The starting design was a 72-residue minibinder, modelled with its second helix lying across strands and neighbouring loops of the bacterial tRNA threonylcarbamoyladenosine biosynthesis protein TsaE. Every structure and change in binding described here was computed, not measured.

Target sequence: MKDLPVTIHFNTLDELEKVSSELFKLGKDTPVWLFEGHMGAGKTTLIKALCKYLGVGSNVHSPTFSLVNEYVAEGNPVYHFDFYRIKDETEALDMGIEEYFDSGAYCFVEWPGKIESLWPAAYLYLNLRADENGMRILEVAKA

Starting binder: MDIMEAAAEELDKIDLTDDQKARVYIKMRMIVRRIEEEFGKPGLMDELDVEDPGFRKLLREILLAFHKELQQ

Predicted complex (target, then binder):
Amino acid sequence: MKDLPVTIHFNTLDELEKVSSELFKLGKDTPVWLFEGHMGAGKTTLIKALCKYLGVGSNVHSPTFSLVNEYVAEGNPVYHFDFYRIKDETEALDMGIEEYFDSGAYCFVEWPGKIESLWPAAYLYLNLRADENGMRILEVAKA
Amino acid sequence: MDIMEAAAEELDKIDLTDDQKARVYIKMRMIVRRIEEEFGKPGLMDELDVEDPGFRKLLREILLAFHKELQQ
């Protein structure tokens, strides 16, 4: 596309349902989503909203001692990865990351730069930041 | 205008497919983010004079270098 990434602005948690709807339209055929952004940018909060939008009924949080949490949305798995604490890419290979990315299930990946060499051929790239006024700026590119 | 908008403008001038441009843009965004995290200052890169012709020449060279690297 000549048009580069779509930018979505939002300020409040109330807007997350609408943002989720827009993101699923943008990424409807691209199940691996890579979430970049600094600590505290709101990545996990956004992922919670996305899971809620899909119909996940359980509490969603970043994995603490494992690299992945599995959730179920209307009988389908949804995978939430957090690579913040990964020591090297071999840990991702050992868990079978390629099988997750090839599964067709949504894979929401925090700190994807830690495993850049393992990114799938197709993905949705999300960069979340806050401006000086606290407005969230979500930049979305599809590769 | 910020650095990523300038990068998008320079990418539009380069003869690449839309997919190639998206991947170069993503790489540039990753680098900008890493720099701003390292210095603890969101928006640091927006202080650059992105309309300076010397800077635009350098930016184009960087984007082409990212494209070359991504062909590996």

Along helix 2, binder Tyr25, Ile26 and Met30 covered a largely nonpolar patch including target Pro5, Trp119, Tyr123, Tyr125 and Ala141. Binder Lys27, Arg29 and Arg33 formed salt bridges with target Glu116, Glu139 and Glu36, respectively, while binder Arg23 hydrogen-bonded to the target's backbone.

When introduced into this binder, Y25L was predicted to impair binding severely. Binder Tyr25 had rested against target Pro5 and Glu139, hydrogen-bonding to the latter. The variant could not be placed reliably on the target, perhaps because leucine offers neither a broad ring nor a hydrogen-bonding group. The starting design remained the current lead.

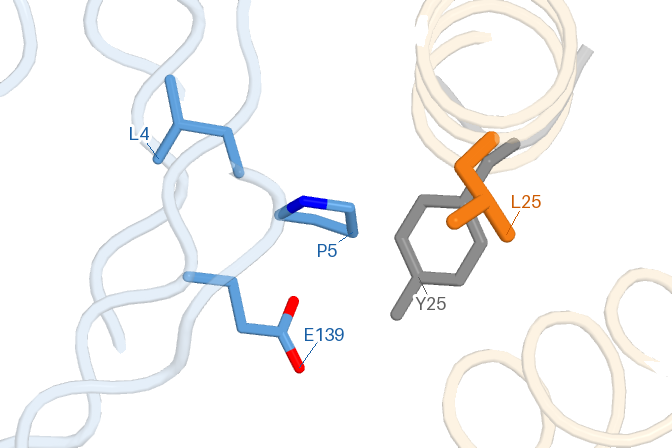
Y25L is shown near target Leu4, Pro5 and Glu139, with the old side chain gray, the new one orange and target residues blue. Here and below, any dashes link polar atoms that lie close in one sampled model; the text goes by what most predictions agree on, which may be fewer bonds.

Against the target, the L11H form was predicted to perform far worse than the current lead. Binder Leu11, in helix 1, had made no consistent target contact, yet the variant had no dependable bound arrangement. A polar histidine may have disturbed the binder's own packing.

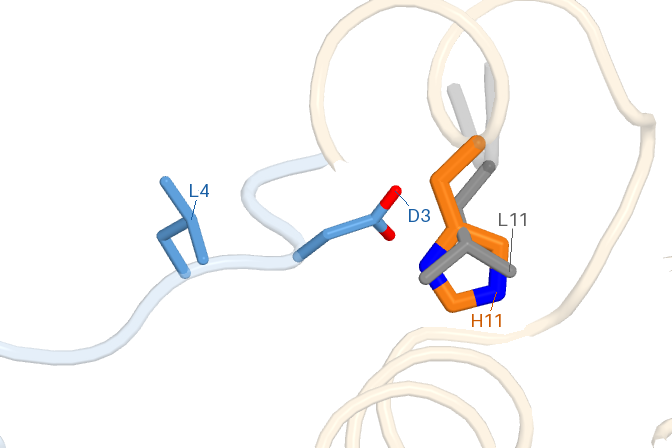
L11H is shown near target Asp3 and Leu4.

The predicted binding change for R33N was an increase. In helix 2, binder Arg33 had lain against target Glu36 and Gly37, pairing with the glutamate; asparagine instead hydrogen-bonded to target Asn127. A short amide may have suited this spot better than a flexible, charged chain. This variant became the current lead.

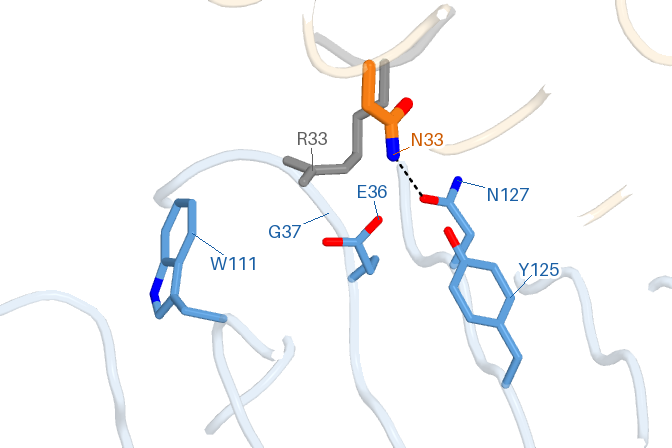
R33N is shown with target Glu36, Gly37 and Asn127.

Introducing R23L impaired predicted binding. Binder Arg23 had hydrogen-bonded to the backbone of target Ala121 and leaned on target Ala143, whereas leucine only grazed target Tyr123 and Ala143. Its side chain cannot donate a hydrogen bond, which probably contributed to the loss.

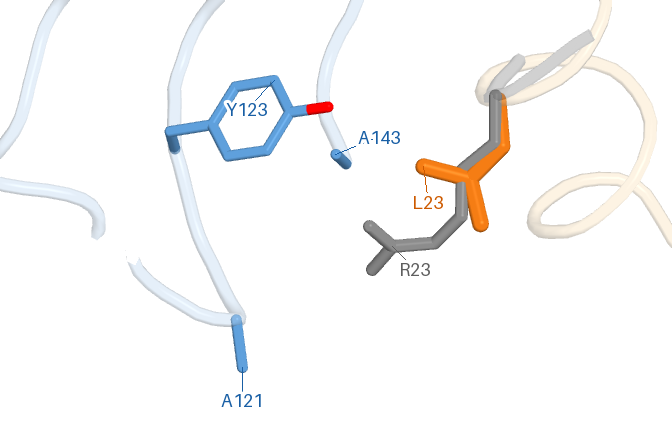
R23L is shown with target Ala121, Tyr123 and Ala143.

The D12R form performed far better than the current lead in the predictions. In helix 1, binder Asp12 had hydrogen-bonded to the backbone of target Met1; arginine lay against that residue instead, and binder Tyr25 shifted from target Met1 to Leu4. These small changes did not readily explain so large a gain, although positive charge may suit this acidic target. The mutation was carried forward alongside R33N.

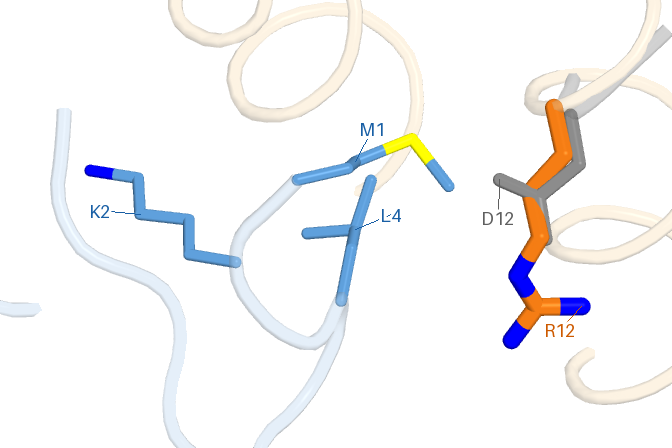
D12R is shown with target Met1, Lys2 and Leu4.

For R29E, the computed change in binding was a large decrease. Binder Arg29 had spanned target Tyr125 and Asn127 and paired with Glu139, despite the like charge of target Arg129 nearby. With glutamate, no convincing complex emerged, plausibly because attraction to target Glu139 had turned into repulsion.

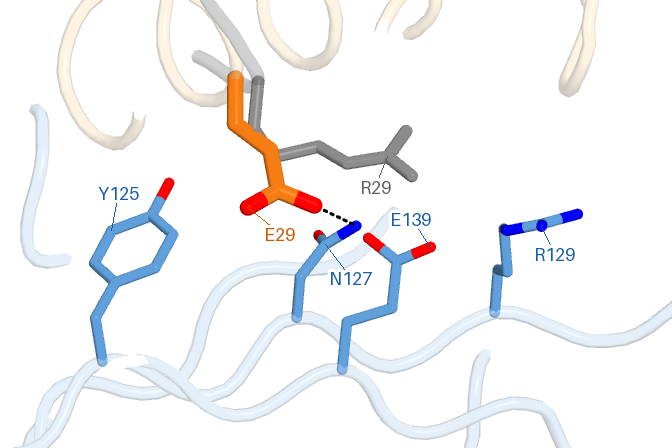
R29E is shown with target Tyr125, Asn127, Arg129 and Glu139.

Placed in the current lead, R12V was predicted to weaken binding sharply. Binder Arg12 had reached target Met1, but valine made no lasting contact. Lost reach, lost charge or valine's poor fit in helices could each have mattered.

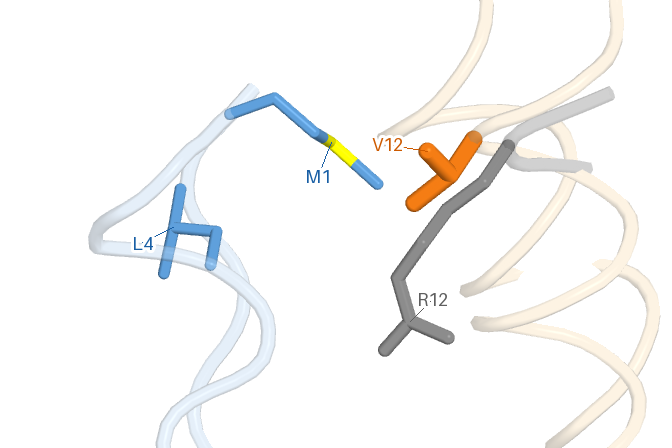
R12V is shown near target Met1 and Leu4.

The A8R variant was predicted to fare worse than the current lead. Binder Ala8, in helix 1, had only brushed target Leu4; arginine contacted target Met1 and Pro5 and hydrogen-bonded to the proline's backbone. However, binder Arg12 lost target Met1, and binder Tyr25 traded packing against target Leu4 for Glu139. The new arginine may have displaced more useful interactions.

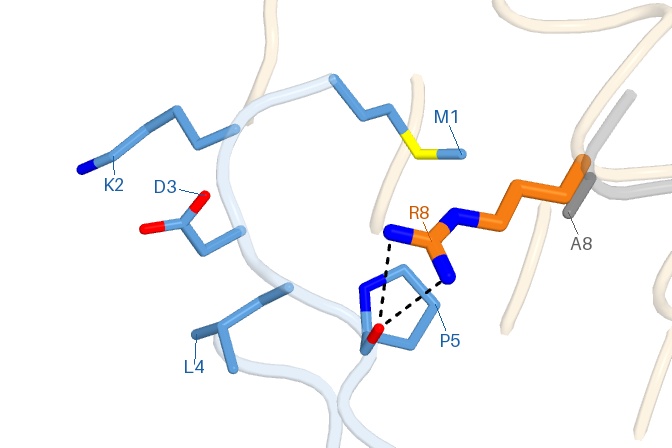
A8R is shown with target Met1, Leu4 and Pro5.

The modelled binding change for R23Y was a steep decrease. Tyrosine kept neither binder Arg23's hydrogen bond to target Ala121 nor its contact with Ala143, and found no stable replacement. Target Leu4 also switched from binder Tyr25 to Leu11. A rigid ring apparently could not follow arginine's path to the backbone.

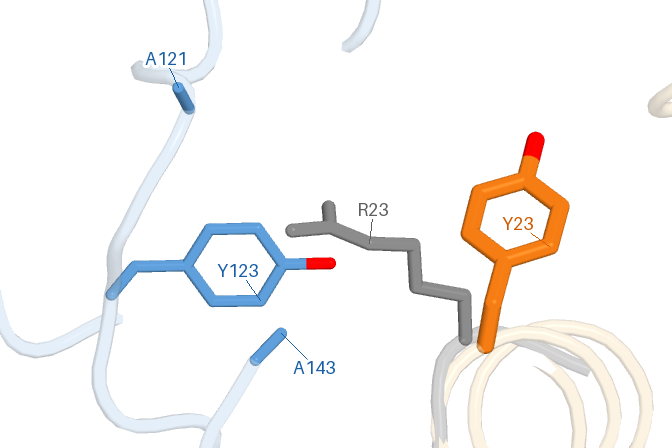
R23Y is shown with target Ala121, Tyr123 and Ala143.

When introduced, M30R had essentially no effect on predicted binding. Arginine kept binder Met30's contacts with target Glu116, Trp119 and Tyr125 and added salt bridges to target Glu36 and Glu116. Elsewhere, some packing was gained, but binder Arg12, Tyr25 and Ile26 each lost contact with a partner, and binder Asp2 approached the like-charged target Glu139. Gains and costs may have cancelled, and methionine was kept.

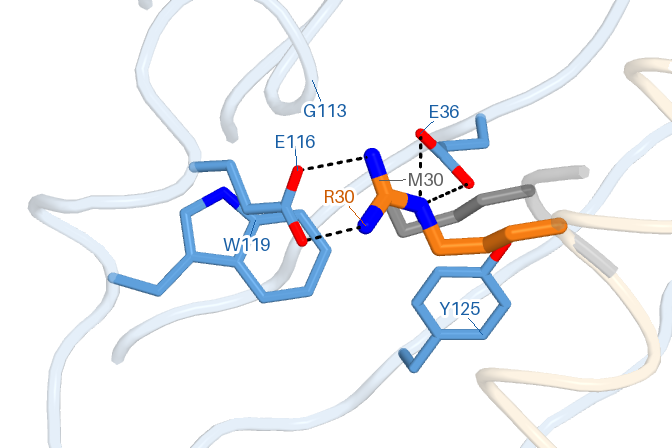
M30R is shown with target Glu36, Glu116, Trp119 and Tyr125.

Against the target, the D2T+Y25W form was predicted to outperform the current lead. Binder Trp25 gave up tyrosine's hydrogen bond to target Glu139 but retained target Leu4 and Pro5 and spread onto Tyr125, Glu139 and Ala141. In a binder loop, Thr2 dropped aspartate's salt bridge to target Arg129, while binder Arg12 left target Met1. The broader ring plausibly drove the gain, though neither mutation was tested alone. Both were carried forward.

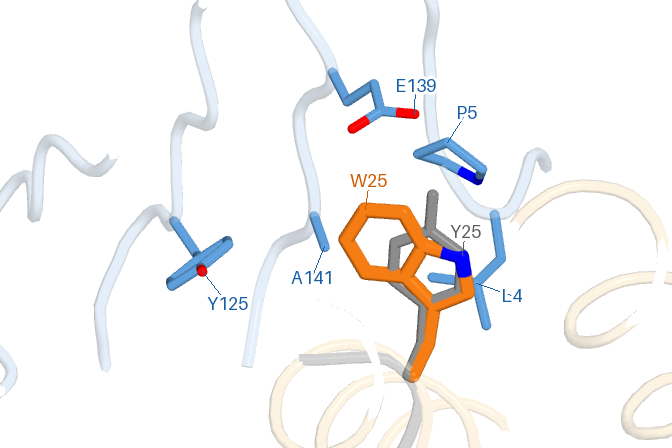
Y25W is shown with target Leu4, Pro5, Tyr125, Glu139 and Ala141.

For R29K+N33Q, the predicted change in binding was a decrease. Binder Lys29 preserved arginine's contacts, including the salt bridge to target Glu139, and binder Gln33 still hydrogen-bonded to target Asn127. Binder Ile26 slipped off target Trp119, but otherwise the contacts offered little explanation, and neither mutation could be singled out.

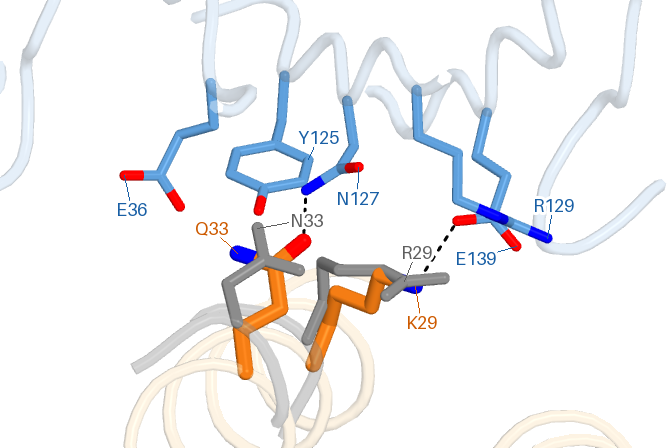
R29K+N33Q is shown with target Tyr125, Asn127 and Glu139.

Adding K27T to the current lead impaired modelled binding. Binder Lys27 had formed a salt bridge with target Glu116, which short, neutral threonine could not replace. Binder Trp25 and Ile26 also lost target Leu4 and Trp119, respectively, suggesting that the charge pair helped seat helix 2.

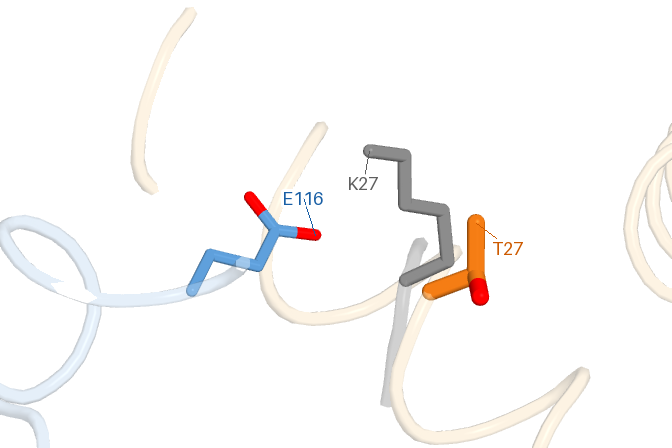
K27T is shown beside target Glu116.

The R12A+R23E form was computed to perform far worse than the current lead. Binder Ala12 lost arginine's glancing contact with target Leu4, and binder Glu23 held neither target Ala121 nor Ala143. A carboxylate cannot donate a hydrogen bond to a backbone carbonyl, a likely cost, though both positions had already been sensitive individually.

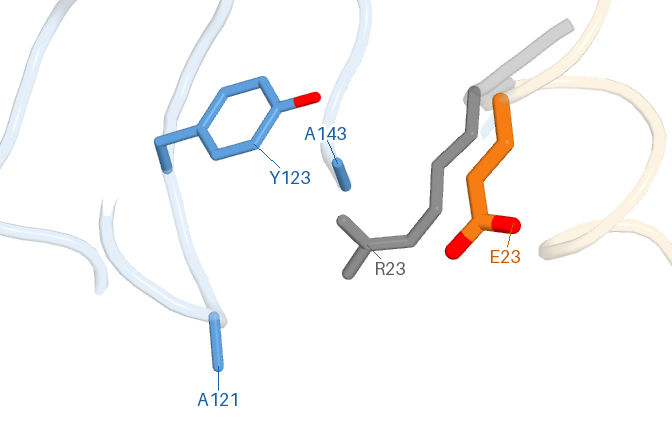
R23E is shown with target Ala121, Tyr123 and Ala143.

The expected binding change for R29M+N33F was a large decrease. Binder Met29 still covered target Tyr125 and Asn127 but lacked the salt bridge to Glu139. Binder Phe33 exchanged the hydrogen bond to target Asn127 for packing against target Glu36, Gly37, His38 and Trp111, while the binder's own Glu36 and Glu37 hydrogen-bonded to target His38. These additions apparently could not repay the lost polar pairings.

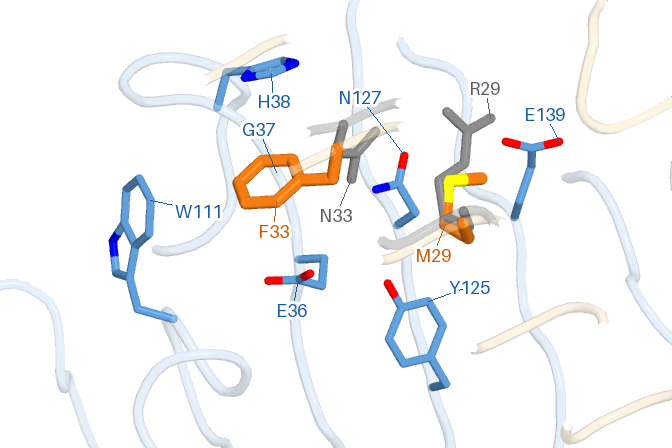
R29M+N33F is shown with target Glu36, His38, Trp111, Asn127 and Glu139.

In this binder, R23M was predicted to weaken binding. Methionine merely skimmed target Tyr123 and Ala143, without binder Arg23's hydrogen bond to target Ala121, although binder Arg12 gained one to the backbone of target Leu4. Length and flexibility alone seemed insufficient at position 23.

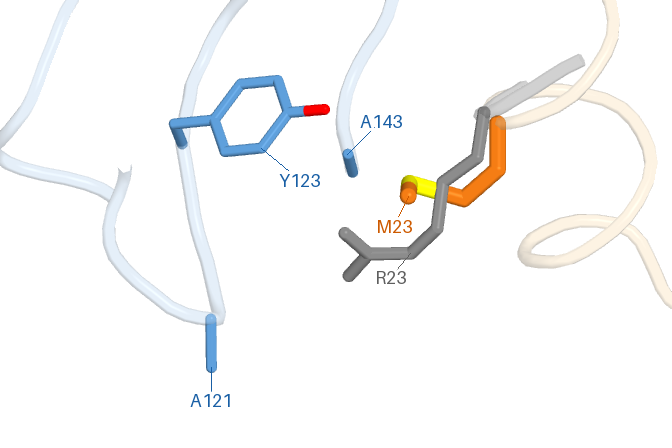
R23M is shown with target Ala121, Tyr123 and Ala143.

The R23D+K27G variant fell far below the current lead in predicted binding. It removed the binder side chains that had held target Ala121 and Glu116, and its position on the target was uncertain. Glycine may also have loosened helix 2, but the effects could not be separated.

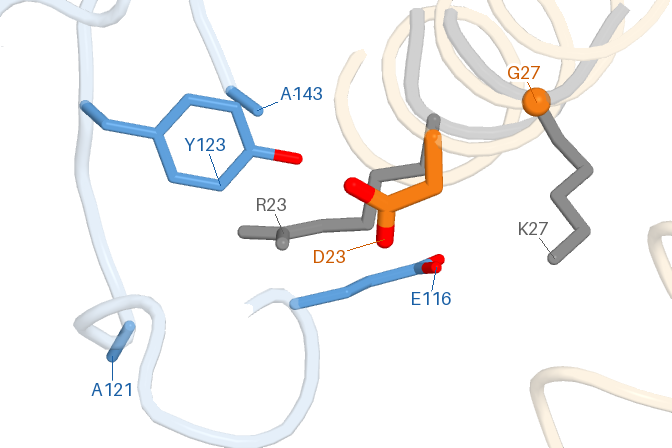
R23D+K27G is overlaid on the earlier design's pose, with target Glu116, Ala121, Tyr123 and Ala143.

For D18L+R29Y, the computed change in binding was essentially none. Binder Tyr29 stayed against target Tyr125 and Asn127, replacing the salt bridge with hydrogen bonds to target Asn127 and Glu139 and removing the like charge near target Arg129. In helix 2, binder Leu18 met target Lys2, where aspartate had scarcely reached target Met1. Among other shifts, binder Met30 lost target Tyr125. Hydrogen bonding may have substituted for charge at position 29, although Leu18 could have compensated. Neither mutation was kept.

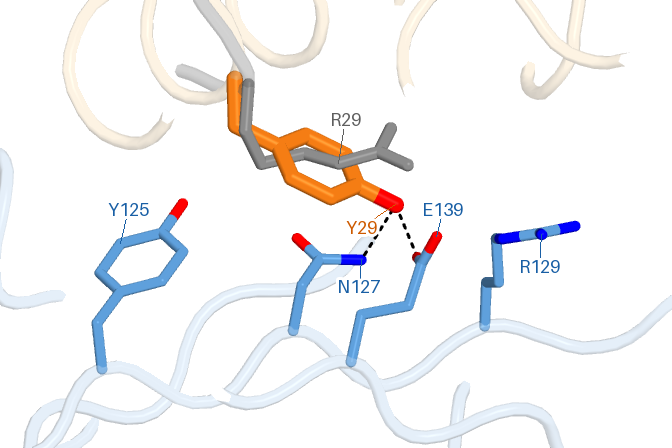
R29Y is shown with target Tyr125, Asn127, Arg129 and Glu139.

When introduced into helix 2, K21W impaired predicted binding. Binder Lys21 had hardly touched target Leu4, whereas tryptophan settled against target Leu4 and Pro5. Binder Trp25 then lost target Leu4, and binder Ile26 lost target Trp119, so the two binder tryptophans may have competed for one surface.

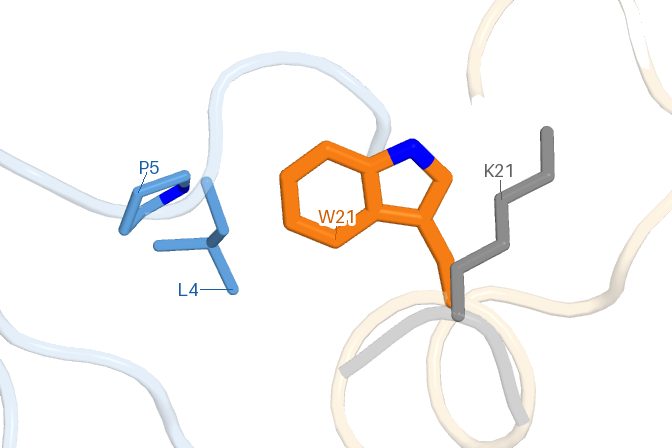
K21W is shown with target Leu4 and Pro5.

The best design overall carried D2T+D12R+Y25W+R33N. It was predicted to bind far better than the start, with a confidently modelled interface.

Final binder: MTIMEAAAEELRKIDLTDDQKARVWIKMRMIVNRIEEEFGKPGLMDELDVEDPGFRKLLREILLAFHKELQQ

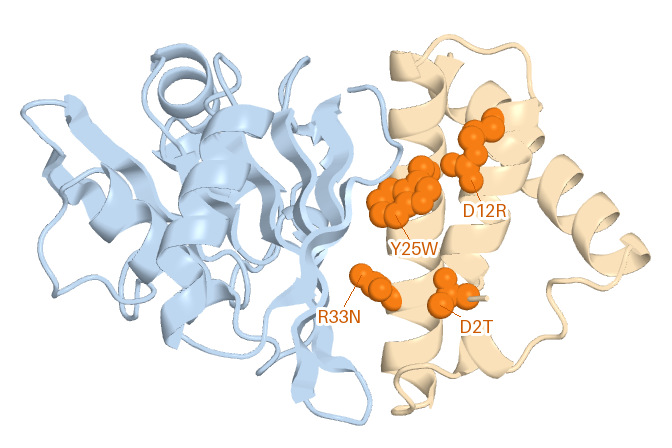
The whole final complex is shown with the target pale blue, the binder pale orange and side chains that differ from the start as orange spheres.

Taken together, the predictions favored an interface carried by helix 2, with a nonpolar centre and specific polar partners around it. In the centre, a broad aromatic at binder position 25 covered target Leu4, Pro5, Tyr125 and Ala141, while binder Ile26 and a long side chain at 30, methionine or arginine, lay against the target's aromatic patch. Around it, the favored binder residues were arginine at 23 for the backbone of target Ala121, lysine at 27 for target Glu116, and asparagine at 33 for target Asn127. Position 29 appeared to need both packing and a polar link to target Glu139, supplied by arginine or possibly tyrosine. In helix 1, binder Leu11 and Arg12 were preferred despite little direct contact. The predictions disfavored acidic residues at 23 or 29, swapping the polar anchors for nonpolar side chains, shrinking position 25 to leucine, and adding bulk at 8 or 21, where new contacts came at the expense of existing ones.